A 65-residue minibinder against a Thermococcus ferritin-like protein

The target was a ferritin-like diiron domain-containing protein from Thermococcus: MTLEELLHEIKGLEEKELESYKKLLKKLKDPEYADLRNFLLKLTIDETLHKHISEALEKAYREVEELVREYTPEEEVELGTAVLFPGVPTIILPREVNAIGTKIPTDEILEEYFGEFPGEPIVPAELMEEIKEKLREYIKNKEALIMNYEKLSEKAKHPVLKGIAKDIKNNKEQHKKMLEKLLEHYKS

The starting binder was: GKKERELREAKDLYELLLRMYWNFFGHTARRHGFSEEDLVLSNYIFNKTVEWIRKAYEERKAAIQ

Folding the sequences together gives this model.
Amino acid sequence: MTLEELLHEIKGLEEKELESYKKLLKKLKDPEYADLRNFLLKLTIDETLHKHISEALEKAYREVEELVREYTPEEEVELGTAVLFPGVPTIILPREVNAIGTKIPTDEILEEYFGEFPGEPIVPAELMEEIKEKLREYIKNKEALIMNYEKLSEKAKHPVLKGIAKDIKNNKEQHKKMLEKLLEHYKS
Amino acid sequence: GKKERELREAKDLYELLLRMYWNFFGHTARRHGFSEEDLVLSNYIFNKTVEWIRKAYEERKAAIQ
């Protein structure tokens, strides 16, 4: 499998995952599902990030080689200023970024979160079992994407592609852990 | 009214997404020690995601009217 084929596969899986989350959220509008819906919304917001980044990675793959070849030694440009990328908001990349805007909580925060999280929604057992089956499907989808981002981090030679792949893989691993903890929580 | 509240909420959401994307690329660059040359590509990819966020926002604005 070529790197381009891998990027295309990743984009397809991210699109499918985002669409599935949106469909489930629409089914969880009743107040009985409020805490589950809010939990899934957190994952969906991150998935929106992952889906768009995966599209950008696929599109940029061929342009990376063009940019590198045309970016000769006599043209070294500073990044993070409006002068370098006119027409787009440019924010100086942080040197020391604390957890501001972090999307995925640490393991300690997860344990505190589920310690206060309400129990299983009080709905017909058949409906709740269908929801749990969907959550198990999401865990399998996370496993597939984790494996594909691992492959991407190994195949990609450019440090930026490797770094993005590793960070999205870690975010997927945290999402998988969140889903697993939720299902365990509902067994209590 | 209702339309003005929906427009404000849509704008707040896209500003939040832009901040989340900026934080992601900033964290990634710091975590992996991107060189100045690496930041050229990282910024290019970031700018592509910003384009899609802006297009989604403009579509939402048009739908609210």

The binder laid two helices across a largely hydrophobic patch of the target's helices, including Leu49, Ile53, Leu57, Val160 and Ile164. The target's His52, Glu55, Glu63 and Asp167 offered polar partners, and a long target loop carrying Phe85, Ile91, Leu93 and Pro94 flanked the site. Structures and binding changes alike were predicted by computer, not measured in the lab. Each design was made from the best one so far, the incumbent, and compared with it.

(1) Following F34Q, the complex showed greatly impaired predicted binding. Phe34, in the loop between the binder's helices, had rested against target Val160. With glutamine the binder could not be placed reliably, so there were no new contacts to interpret, though a polar amide was presumably a poor substitute for the ring. The starting design remained the incumbent.

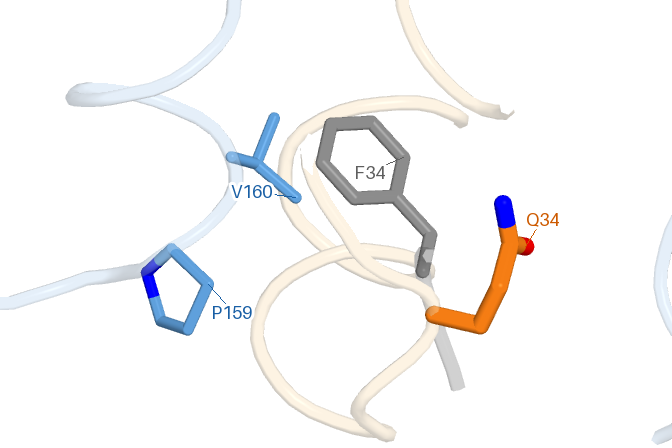
F34Q laid onto the earlier design's pose, with the old side chain gray, the new one orange, and target Pro159 and Val160 blue. Only one of the repeated predictions is pictured each time, with dashes for its possible hydrogen bonds; the description keeps to bonds found in a majority of the models.

(2) Introduced into the incumbent, W52S produced a gain in predicted binding. The tryptophan, on the second helix, had lain across target His52, Glu55, Ala56 and Lys59. Serine kept the His52 contact and hydrogen-bonded to both His52 and Glu55, suggesting that this polar edge suited a small hydroxyl better than a bulky ring. Binder Leu17 and Ile53 gained contacts with target Leu49 and His52, respectively, while binder Tyr21 lost its hydrogen bonds to the target and binder Phe24 left target Leu49. W52S was carried forward.

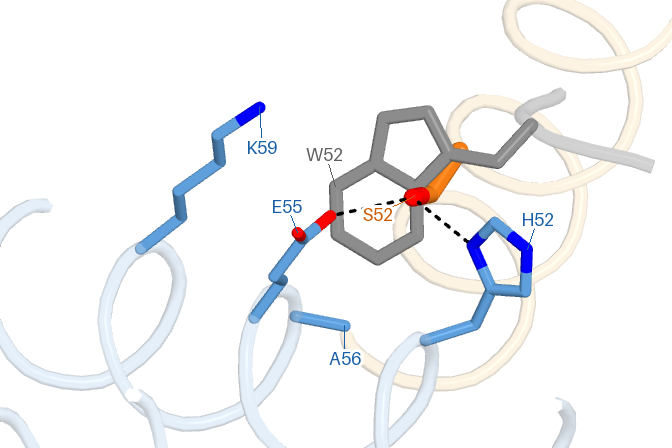
W52S with target His52, Glu55, Ala56 and Lys59.

(3) With N43V in the binder, the complex was expected to form less readily. On the second helix, Asn43 had only grazed target Ile91, and valine just brushed target Val88. Binder Val40 gained contact with Val88, but binder Phe46 lost Ile91. These small changes did not clearly explain the result, and the mutation was dropped.

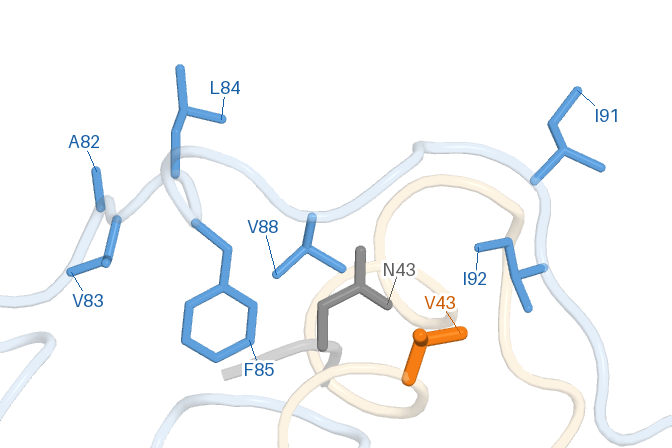
N43V with target residues including Phe85, Val88 and Ile91.

(4) Swapping in W22G left the design a stronger predicted binder. Trp22, on the first helix, had leaned on target Pro94, whereas glycine made no lasting contact. Glycine usually destabilizes a helix, and the contacts offered no direct explanation, although removing the indole may have given the target's loop more room. W22G joined W52S in the incumbent.

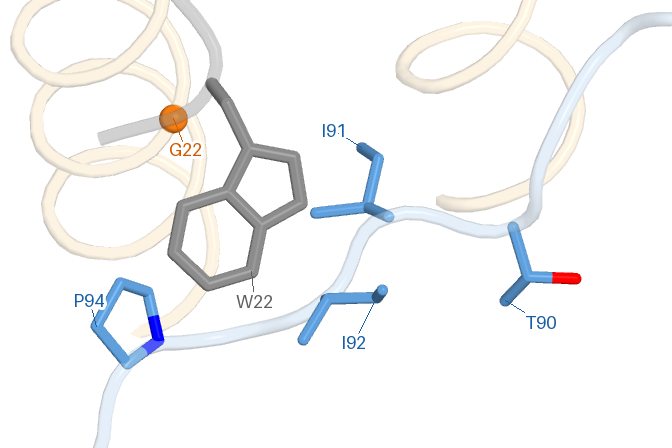
W22G with target Thr90, Ile91, Ile92 and Pro94.

(5) Assessed with S42I, the binder fell far short of the incumbent in predicted binding. At this second-helix position both serine and isoleucine touched target Val160, but the pose shifted, and binder Asn23, Thr28 and His32 lost their packing against target Val97, Asp167 and Lys166, respectively. The branched side chain was probably too large for the space, however well its chemistry matched valine. Ser42 stayed.

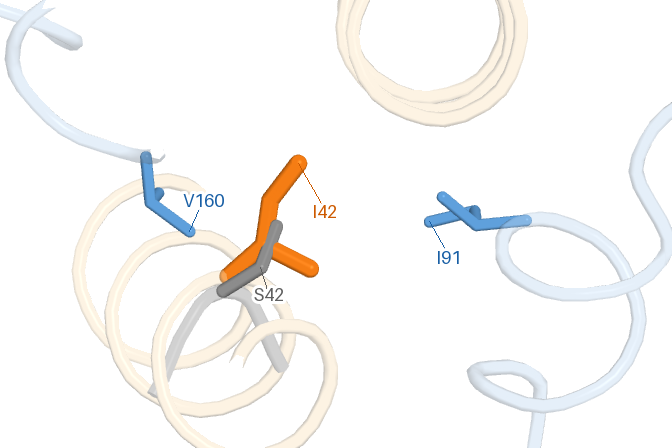
S42I with target Ile91 and Val160.

(6) F34L came out far looser than the incumbent in the prediction. Leucine reached from the binder's loop to target Pro159 as well as the original partner, Val160, yet the binder moved on the target. Together with the glutamine result, this suggested that the position needed the size or flat shape of phenylalanine, beyond mere hydrophobicity. Phe34 was retained.

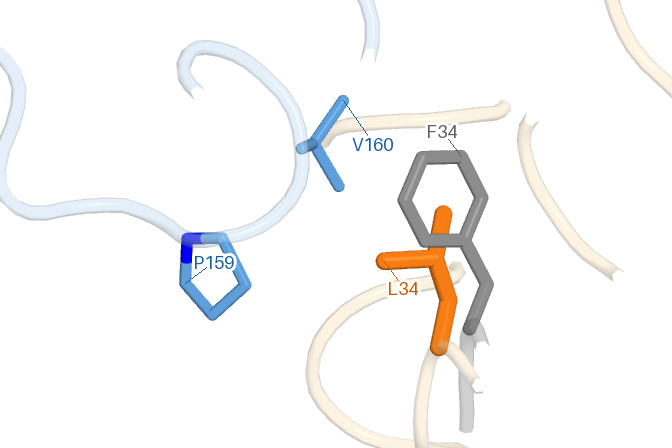
F34L with target Pro159 and Val160.

(7) Following Y21A, the complex showed greatly improved predicted binding. Tyr21, on the first helix, had been packing against target Leu49 and Ile53 without its original hydrogen bonds; alanine scarcely reached Leu49. The binder settled into a new pose, bringing its Phe25 and Phe46 against target Leu93 and its Phe34 against target Pro159. The tyrosine had plausibly been propping the surfaces apart. Y21A was carried forward with W22G and W52S.

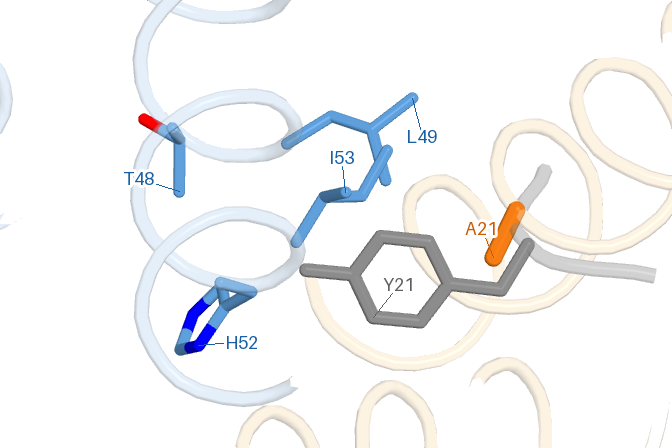
Y21A with target Thr48, Leu49, His52 and Ile53.

(8) Introduced into the incumbent, E37Y produced no net change in computed binding. Glu37, near the start of the binder's second helix, had touched target Gly80, and tyrosine lay against target Leu84 instead. One peripheral contact was apparently worth about as much as the other, and the incumbent stood.

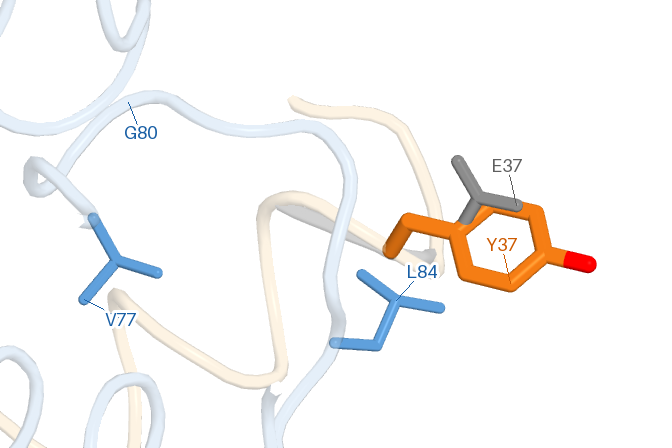
E37Y with target Val77, Gly80 and Leu84.

(9) With E37D in the binder, the complex was expected to form about as readily. The shorter acid let go of target Gly80 and found no regular partner. Elsewhere, binder Met20 gained target Asp46, and binder Phe25 lost target Leu93. Given the similar result with tyrosine, position 37 seemed to contribute little. Glu37 was kept.

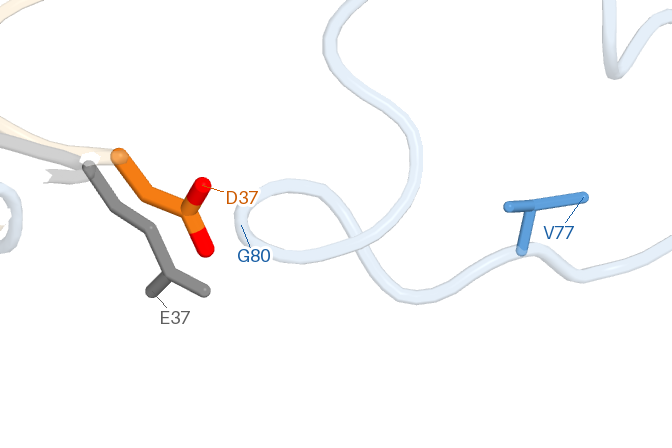
E37D with target Val77 and Gly80.

(10) Swapping in N23D left a binder predicted to be about equally good. On the first helix, aspartate rested against target Val97 as asparagine had, though binder Tyr44 lost touch with target Val64. The two side chains were similar in shape, which probably mattered more here than charge. The mutation was not adopted.

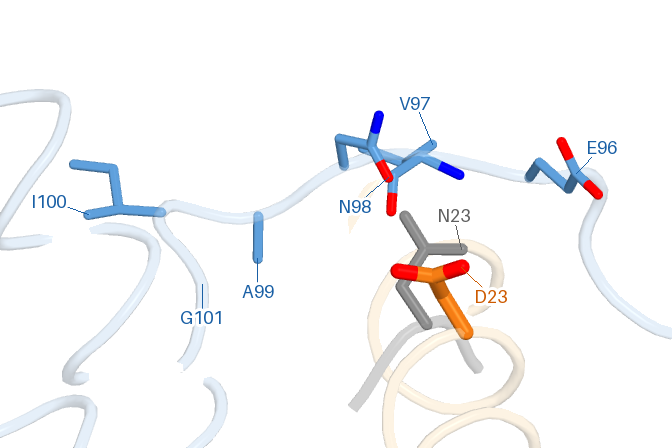
N23D with the target segment from Glu96 to Gly101, including Val97.

(11) Assessed with T49H, the binder was predicted to underperform the incumbent by a wide margin. Thr49, on the second helix, had sat against target His52 and Ile53. Histidine kept both and added target Leu49, while binder Asn23 gained a hydrogen bond to the backbone of target Val97. The added contacts did not account for the loss; a larger polar ring may have been costly to bury beside these hydrophobic residues. Thr49 stayed.

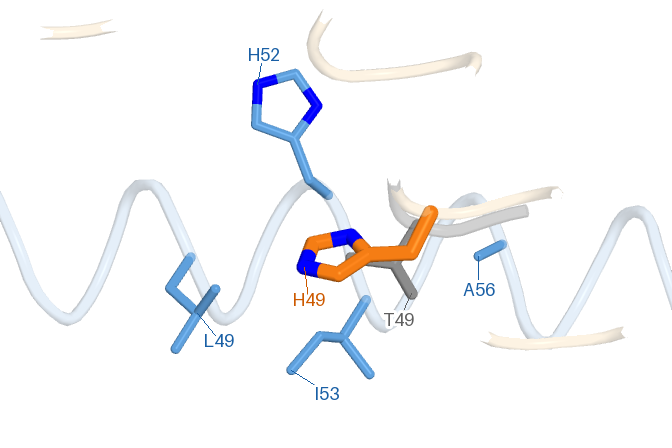
T49H with target Leu49, His52, Ile53 and Ala56.

(12) T49S came out practically indistinguishable from the incumbent in predicted binding. Lacking threonine's methyl group, serine only skimmed target His52, Ile53 and Ala56. Close packing here thus appeared dispensable, consistent with bulk having been histidine's problem. The incumbent was unchanged.

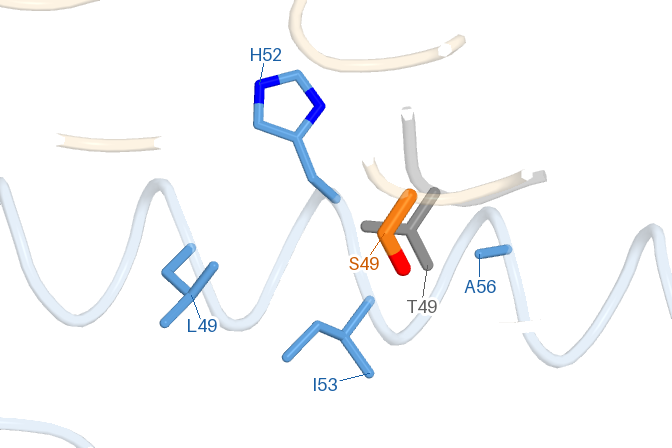
T49S with target Leu49, His52, Ile53 and Ala56.

(13) Following N43S, the complex showed essentially unchanged predicted binding. In this incumbent, binder Asn43 packed against target Ile91 and hydrogen-bonded to its backbone. Serine gave up the packing but kept the bond. Valine's side chain could offer no such bond, so a polar group may have been what counted, although valine was tried in an earlier pose. Asn43 was retained.

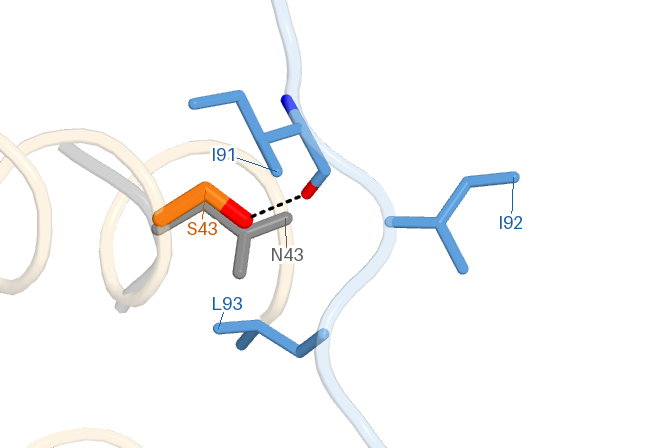
N43S with target Ile91, Ile92 and Leu93.

(14) Introduced into the incumbent, V40M made no net difference to modelled binding. Val40, on the second helix, had sat against target Phe85, which the longer, more flexible methionine only brushed. Binder Phe25 and Phe46 lost target Leu93, and binder Tyr44 lost target Val64, suggesting that the Leu93 contacts alone did not explain the gain from Y21A. Val40 stayed.

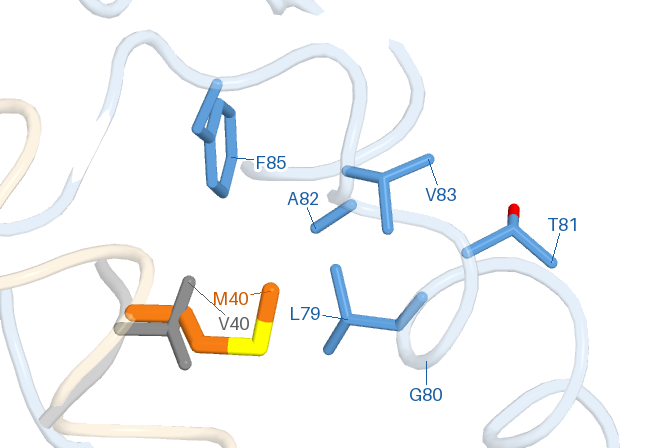
V40M with target Leu79 through Val83, and Phe85.

(15) With L41F in the binder, the complex was expected to form about as readily as before. On the second helix, phenylalanine kept leucine's contacts with target His158 and Val160 and extended to Val64, Leu79 and Leu161. Binder Phe25 and Tyr44, however, came away from target Leu93 and Val64, respectively, perhaps offsetting the new packing. The mutation was not kept.

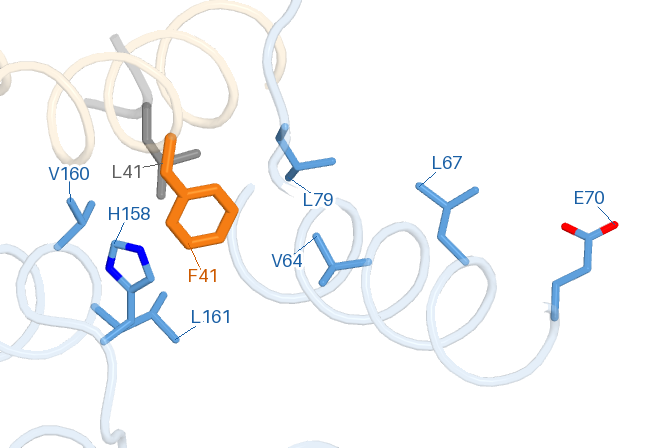
L41F with target residues including Val64, Leu79, His158, Val160 and Leu161.

The best design overall was design 7, carrying Y21A/W22G/W52S and predicted to bind far better than the start: GKKERELREAKDLYELLLRMAGNFFGHTARRHGFSEEDLVLSNYIFNKTVESIRKAYEERKAAIQ

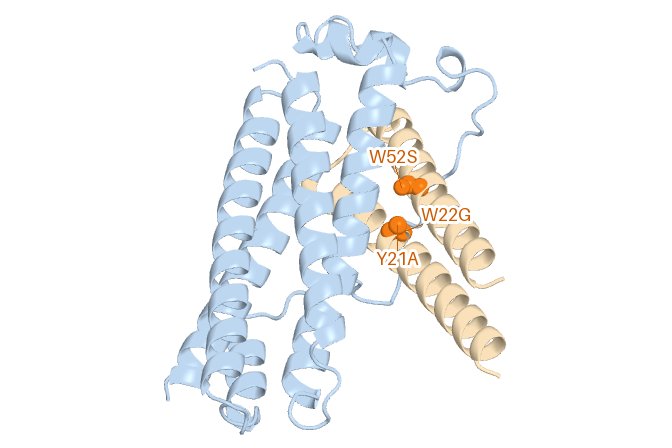
The final complex, with the target pale blue, the binder pale orange, and side chains that differ from the start as orange spheres.

In the confidently modelled final interface, binder Phe24, Phe25 and Ile45 covered the hydrophobic patch around target Ile53, Leu57 and Ile164. Binder Thr28 and His32 hydrogen-bonded to target Asp167, with which binder Arg31 formed a salt bridge, and binder Tyr44 and Lys48 engaged target Glu63. None of these was mutated, so their importance was inferred from the structure alone.

Among the binder positions that were varied, the predictions favored phenylalanine at 34 and a small serine at 42, both against target Val160. They also favored small residues at 21 and 22, threonine or serine at 49, and hydrogen-bonding side chains at 43 and 52, facing the target's Ile91 backbone and its His52 and Glu55, respectively. Positions 23, 37, 40 and 41 tolerated the mutations tried. The predictions argued against large aromatics at 21, 22 and 52, added bulk at 42 or 49, valine at 43, and glutamine or leucine at 34. On this surface, letting the helices settle appeared to matter more than giving any one side chain extra contacts.